User: How does a nanobody grip a helical surface where greasy side chains lie among positively charged ones? The target is a plasmid stabilization system protein from Alphaproteobacteria.

Target sequence: MRRAKVVYRPEALGDLRQIYLDIADMSKSNVTANRFVKRIMARCRKIGDAPNGGRPRDDLSPGLRIVPFEHSAVIAYHVTEAVEIVNIFYGGRNYEALFRVGDDQ

Starting nanobody: EVQLVESGGGVVQPGGSLRLSCAASGFTFSSYDMSWVRQAPGKGPEWVSSIFSDNDLTLYADSVKGRFTISRDNSKNTLYLQMNSLRPEDTALYYCAKENYDTGDADYSSQGTLVTVSS

Folding the sequences together gives this model.
């Protein structure tokens, strides 16, 4: 099967920028932060090899799938004609609440 | 063969601006992440900025954020670094790097162009 194209929503790019800032602050190393972001993006590229491999989370949003990354991040995406990276959550936070804003708040 | 040739260095007063260019050949420029690295006298290499090939993301070291802008022109196989509000601590040899697709470490680097910021 042909590799699916991977694209990023603006929210996902914003998440990557924030992850960079957080890691640069915690590690005191811009290089470490840059390399971590690059590893996340490399993992995102690999989703294109098997778009349906991520865990379905239709309970959070129709068509949503997730992939964990290094026990520290979760990559959320949809599959259409492409793999669309929706968000990237870092730090073990309860990202599920973000999909339930209308229900709880 | 992979070649990276940079230009645009020179001497400038504090607060001034310079634009560095890095002309690339010998590889599919548009397929690779690129970065700028600098090395101040007596110091080790310091990563400055990266630009990614598969999206619009750009990243900057804290020391240059808000003052430097990385960009690329894939039709000209050229990477740029616009440096504004230059400070004496920006004095360094600046070079561009082609990053490894899998690791993000530089696998090829240019020779460097000297930027000197002094009054």
């Amino acid at each position: 099967m042909r590799r699916a194209k991977v694209v990023y929503r603006p929210e996902a790019l914003g998440d990557l920028r924030q992850i960079y800032l957080d890691i640069a602050d915690m590690s005191k190393s811009n290089v470490t932060a840059n390399r971590f972001v690059k590893r996340i993006m490399a993992r995102c590229r690999k989703i294109g090899d098997a778009p349906n491999g991520g865990r379905p989370r239709d309970d959070l949003s129709p068509g949503l799938r997730i992939v964990p990354f290094e026990h520290s991040a979760v990559i959320a995406y949809h599959v259409t004609e492409a793999v669309e990276i929706v968000n990237i959550f870092y730090g073990g936070r309860n990202y599920e609440a973000l999909f339930r804003v209308g229900d709880d708040q | 063969e992979v070649q990276l040739v940079e230009s645009g260095g020179g001497v400038v007063q504090p607060g001034g601006s310079l634009r560095l260019s890095c002309a690339a050949s010998g590889f599919t420029f548009s397929s690779y992440d690129m970065s700028w690295v600098r090395q101040a006298p007596g110091k080790g290499p310091e990563w400055v900025s990266s630009i990614f090939s598969d999206n619009d993301l750009t990243l900057y070291a804290d020391s240059v954020k808000g003052r430097f802008t990385i960009s690329r022109d894939n039709s000209k196989n050229t990477l740029y670094l616009q440096m504004n509000s230059l400070r004496p601590e920006d004095t360094a040899l600046y070079y561009c790097a082609k990053e490894n697709y899998d690791t993000g470490d530089a696998d090829y680097s240019s020779q460097g162009t000297l930027v000197t910021v002094s009054s």

Expert: It has to cover the nonpolar groups while compensating for the water it strips from the charged ones. All structures and binding outcomes here are computed, with none measured. Numbering runs sequentially along each chain, without an antibody scheme, and the starting nanobody is the first running best.

User: What does the binder replacement L57V do?

Expert: It underperforms in silico. Binder L57 rests against target L16 and R17, whereas the variant has no reliable pose. Valine is shorter and branches next to the backbone, so it may not reach that helix.

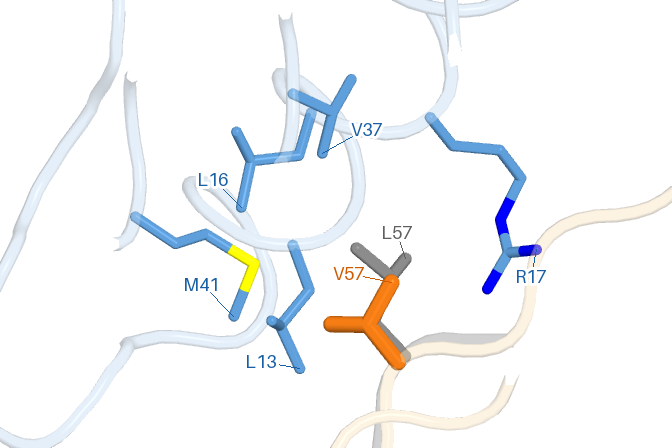
L57V is overlaid on the earlier pose, with the old side chain gray, the new one orange, and target L13, L16, R17, V37 and M41 blue. Each close-up shows one of several predicted models, with close polar atoms joined by dashes; some don't hold up in repeat predictions, and the text doesn't count them.

User: And D33N+Y101E?

Expert: Predicted affinity decreases. Binder D33 forms a salt bridge with target R45, while binder Y101 lies against that arginine and makes a backbone hydrogen bond to it. The variant's placement is uncertain, and either replacement could be responsible.

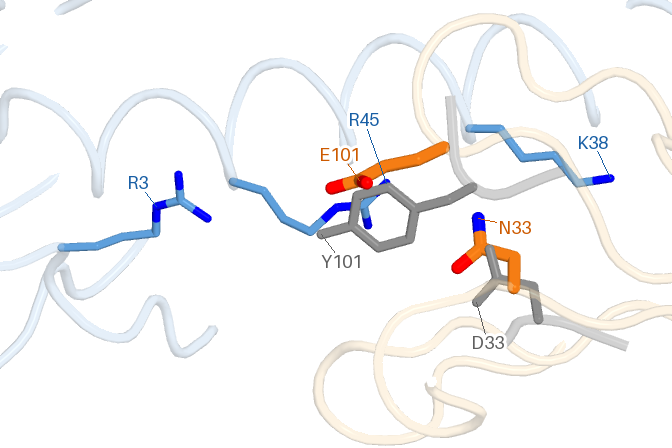
D33N+Y101E is shown with target R3, K38 and R45.

User: What about F52G+L57Y+E99D?

Expert: The predicted effect is negative, with no dependable pose. Glycine removes the ring covering target K38 and M41, tyrosine adds bulk near target L16 and R17, and aspartate shortens the acid paired with K38. Their effects cannot be separated.

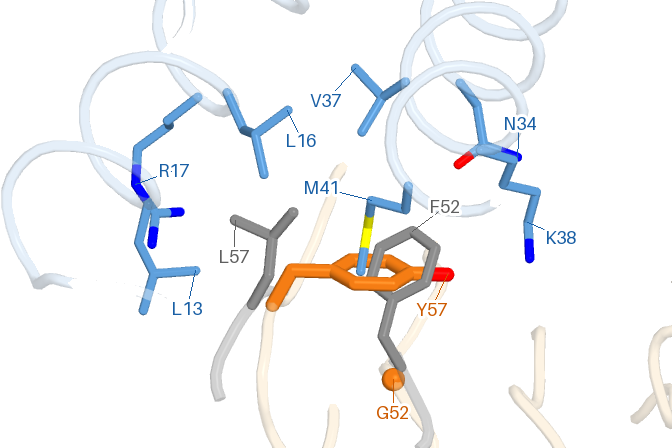
F52G and L57Y are overlaid on the earlier pose near target L16, R17, K38 and M41.

User: How does L57I fare?

Expert: The modelled interaction gets weaker, and the binder cannot be placed with confidence. Isoleucine matches leucine in size but shares valine's early branch, suggesting that shape matters beside target L16 and R17.

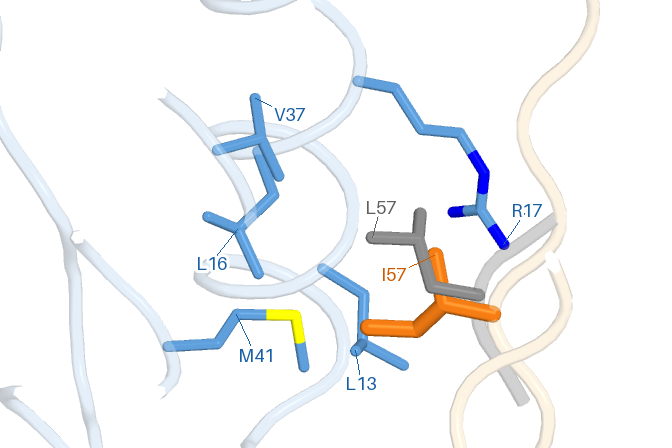
L57I is shown with target L13, L16, R17, V37 and M41.

User: What happens with E99V?

Expert: Predicted affinity decreases sharply. Binder E99 makes a salt bridge with target K38, and valine offers neither a charge nor a side-chain hydrogen bond. No trustworthy pose emerges, but the lysine probably needs a polar partner here.

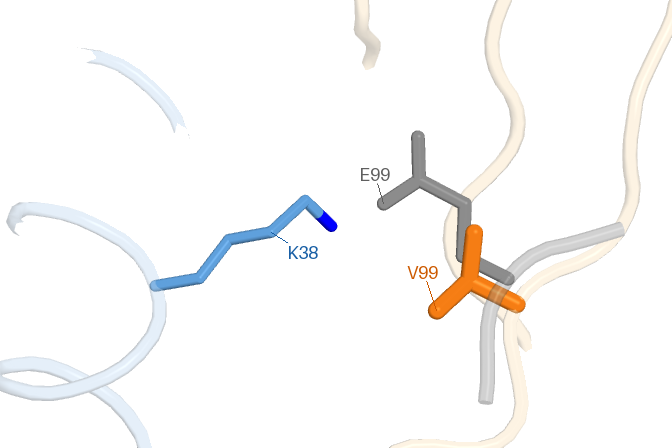
E99V is overlaid on the earlier pose beside target K38.

User: And D33T?

Expert: This variant underperforms in silico, and its geometry is unresolved. Neutral threonine cannot reproduce the salt bridge from binder D33 to target R45, which plausibly accounts for the loss.

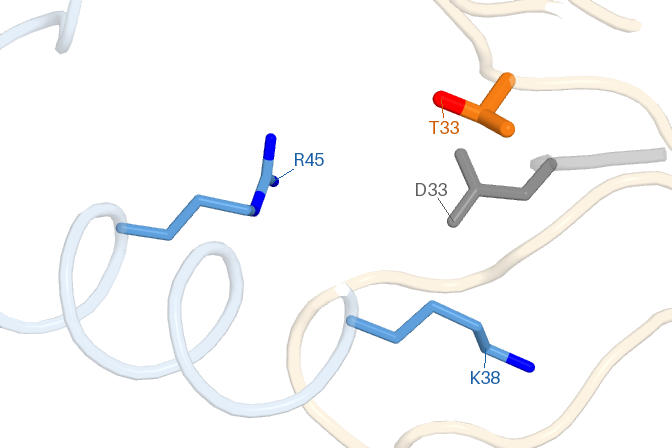
D33T is shown with target K38 and R45.

User: What does D54Y+E99Y do?

Expert: Its predicted effect is negative, so the start remains the running best. Binder D54 only grazes target Y8, M41 and R45, while binder E99 pairs with target K38. Removing acids beside a basic surface may hurt, though without a credible pose neither tyrosine's role is clear.

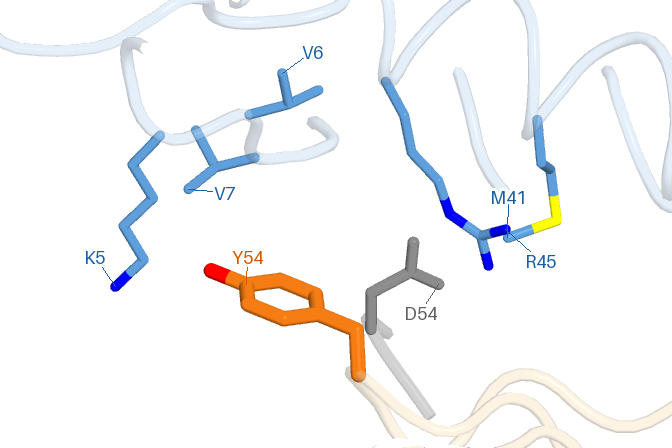
D54Y is overlaid on the earlier pose near target K5, V6, V7, M41 and R45.

User: How about S50E+E99Q+Y101R?

Expert: The modelled interaction gets much stronger, and this becomes the running best. Binder E50 keeps serine's hydrogen bond to target N34, presses against N34 and K38, and adds a salt bridge to K38. That lysine now has a hydrogen bond with binder Q99 in place of the old salt bridge, plus a backbone hydrogen bond with binder G104. Binder R101 gives up tyrosine's contacts and puts positive charge near target R45. E50 looks the likeliest contributor, but this variant does not isolate it.

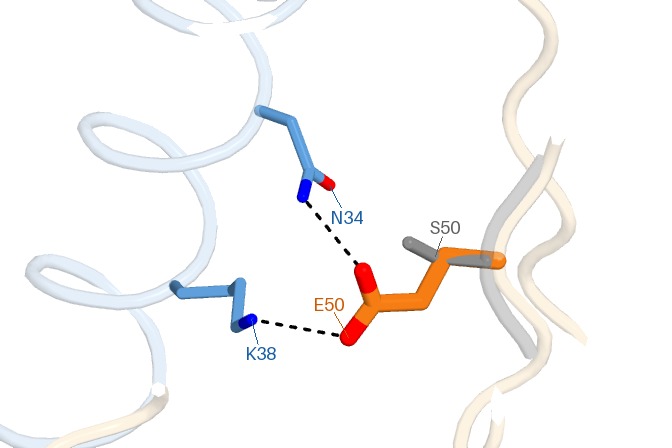
S50E is shown with target N34 and K38.

User: From there, what does D54Q+Q99W+G104Y do?

Expert: It underperforms heavily in silico. In the running best, binder D54 forms a salt bridge with target R45, and binder Q99 and G104 hydrogen-bond to target K38. The variant has no settled pose; the lost charge or crowding by the large rings could be responsible.

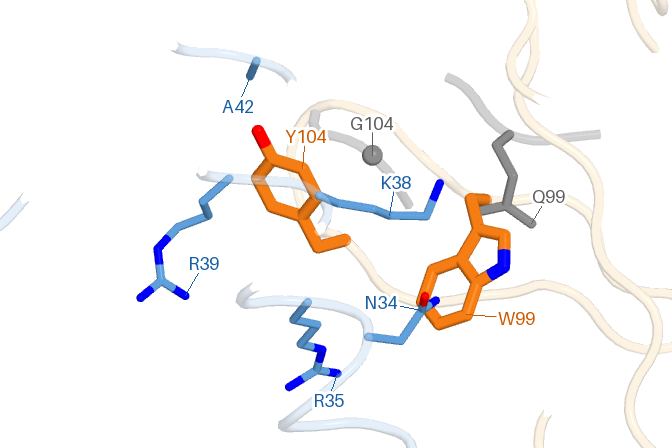
Q99W and G104Y are shown with target N34, R35, K38, R39 and A42.

User: And Q99E alone?

Expert: Predicted affinity increases, and the replacement is carried forward. The hydrogen bond to target K38 becomes a salt bridge again. Glutamine and glutamate are nearly the same shape, so the gain probably comes from charge.

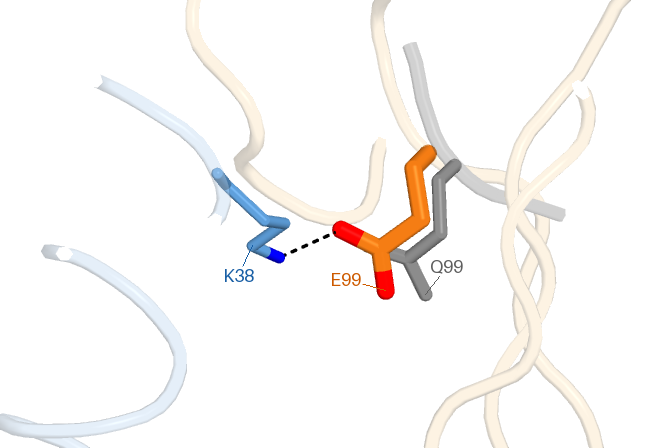
Q99E is shown beside target K38.

User: What about L57F?

Expert: It outperforms the running best in silico and is kept. Binder F57 retains leucine's contacts with target L16 and R17 and extends to L13 and M41. Binder D54 also settles against target Y8 and M41. The flat ring seems to cover this nonpolar patch more fully than the aliphatic side chains do.

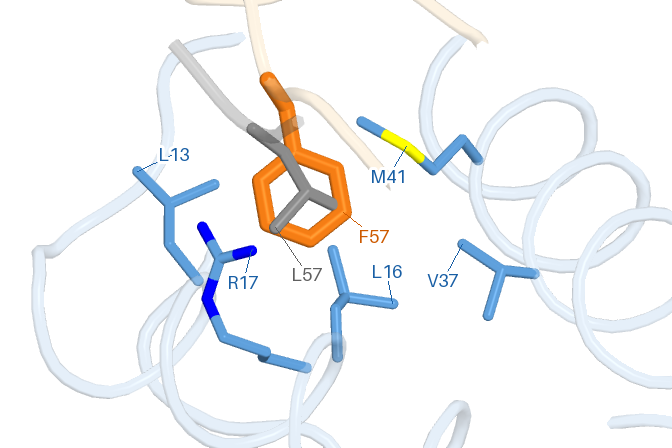
L57F is shown with target L13, L16, R17, V37 and M41.

User: How does F52N fare?

Expert: The predicted effect is strongly negative. Binder F52 lies across target K38 and M41, whereas asparagine only brushes M41. Binder D54 also loses its packing and its salt bridge to target R45. A new salt bridge from binder D33 to target K38 and a backbone hydrogen bond from binder R101 to target R45 do not compensate, suggesting that the ring supports this whole region.

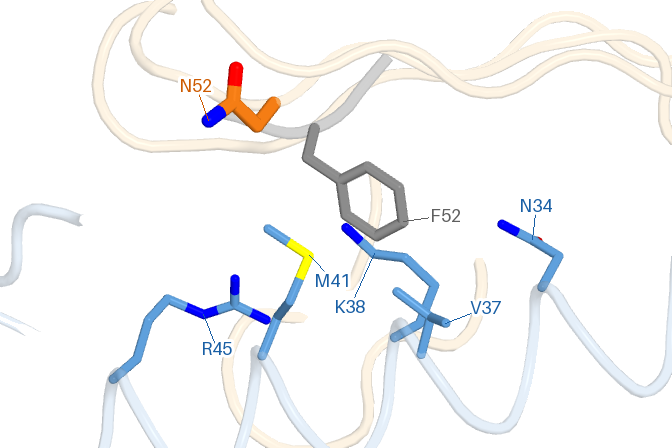
F52N is shown with target N34, V37, K38, M41 and R45.

User: And L59M?

Expert: The modelled interaction gets much weaker. Like leucine, binder M59 touches target Y20 and V37, and it also reaches target N34, so the contacts do not explain the result.

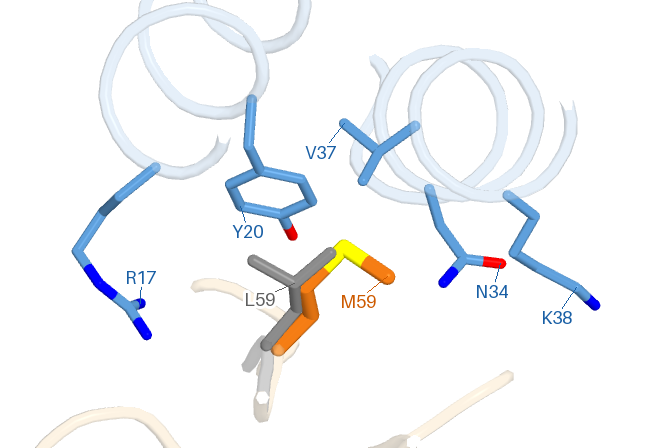
L59M is shown with target R17, Y20, N34, V37 and K38.

User: What happens with S53K+R101N?

Expert: The predicted effect is positive, and both replacements join the running best. Binder N101 only skims target A42 and R45, removing the positive charge that R101 holds near R45. Yet binder K53 brings its own positive charge there, while packing against R45, which serine scarcely reaches. Relief at 101 or packing at 53 may outweigh that repulsion, but neither is tested alone.

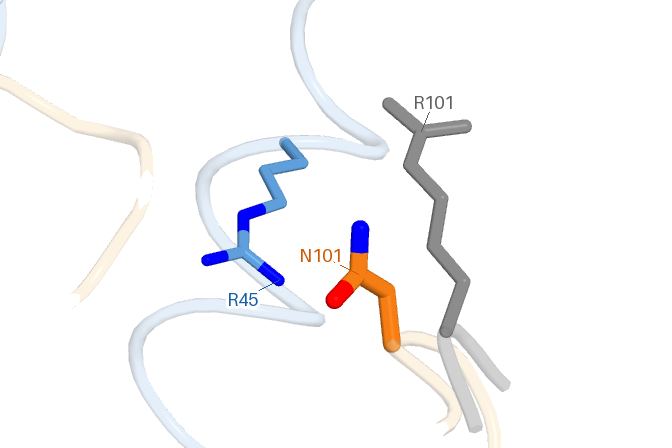
R101N is shown beside target R45.

User: What does E50S+F57Y do?

Expert: Predicted affinity decreases greatly, and the pose shifts. Binder S50 keeps the hydrogen bond to target N34 but loses glutamate's packing and its salt bridge to target K38. Binder Y57 still touches target L13, L16 and M41, and trades packing on R17 for a hydrogen bond to its backbone. The lost salt bridge is a plausible cause, although the added hydroxyl may contribute.

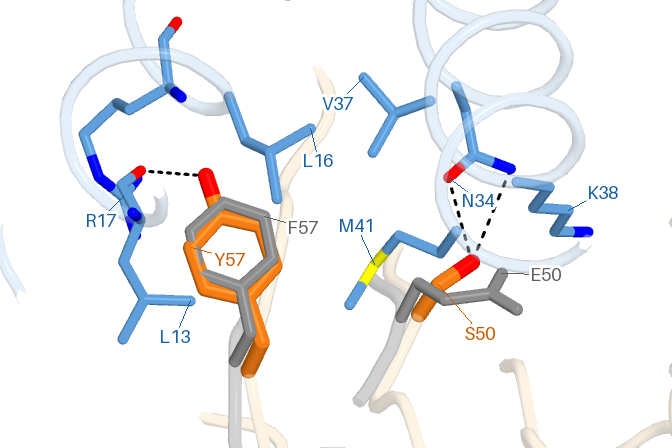
E50S+F57Y is shown with target L13, L16, R17, N34, K38 and M41.

User: And G104A?

Expert: Predicted affinity is essentially unchanged, so the running best keeps glycine. The backbone hydrogen bond at binder position 104 moves from target K38 to R35, which alanine also leans against. The exchange appears roughly even.

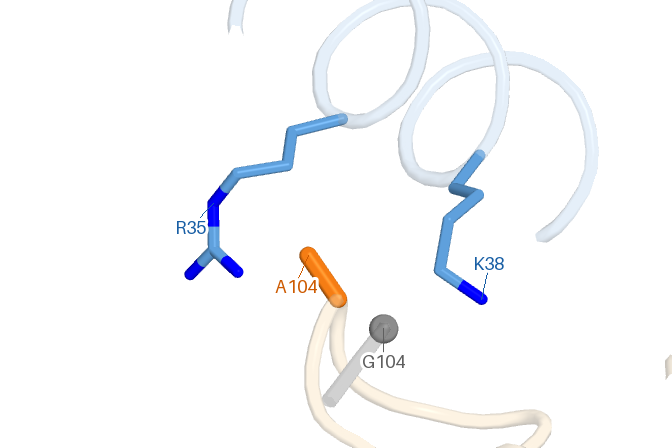
G104A is shown with target R35 and K38.

User: Which design comes out best overall?

Expert: The one carrying S50E+S53K+L57F+Y101N relative to the start. It far outperforms the start in silico, and its interface is predicted with confidence.

Final nanobody: EVQLVESGGGVVQPGGSLRLSCAASGFTFSSYDMSWVRQAPGKGPEWVSEIFKDNDFTLYADSVKGRFTISRDNSKNTLYLQMNSLRPEDTALYYCAKENNDTGDADYSSQGTLVTVSS

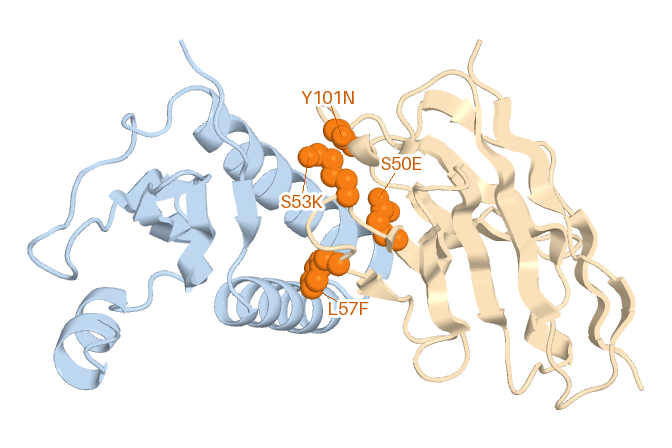
The final complex is shown with the target pale blue, the binder pale orange and side chains that differ from the start as orange spheres.

User: What does this target want from a binder?

Expert: The predictions favor acids facing its basic residues: binder E50 and E99 at target K38, and binder D33 and D54 at target R45. Single replacements support E99 and D33, while the case for E50 and D54 rests on contacts and combined replacements.

They also favor well-fitted nonpolar side chains: binder F52 over target V37, K38 and M41, binder F57 against target L13, L16, R17 and M41, and binder L59 on target Y20 and V37. Binder K53 and N101 are favored as a pair. Binder W47 and backbone hydrogen bonds at T58, Y60 and D62 extend the modelled interface but are never varied.

The predictions argue against neutralizing those acids, putting valine or isoleucine at binder position 57, shrinking the ring at 52, or using methionine at 59.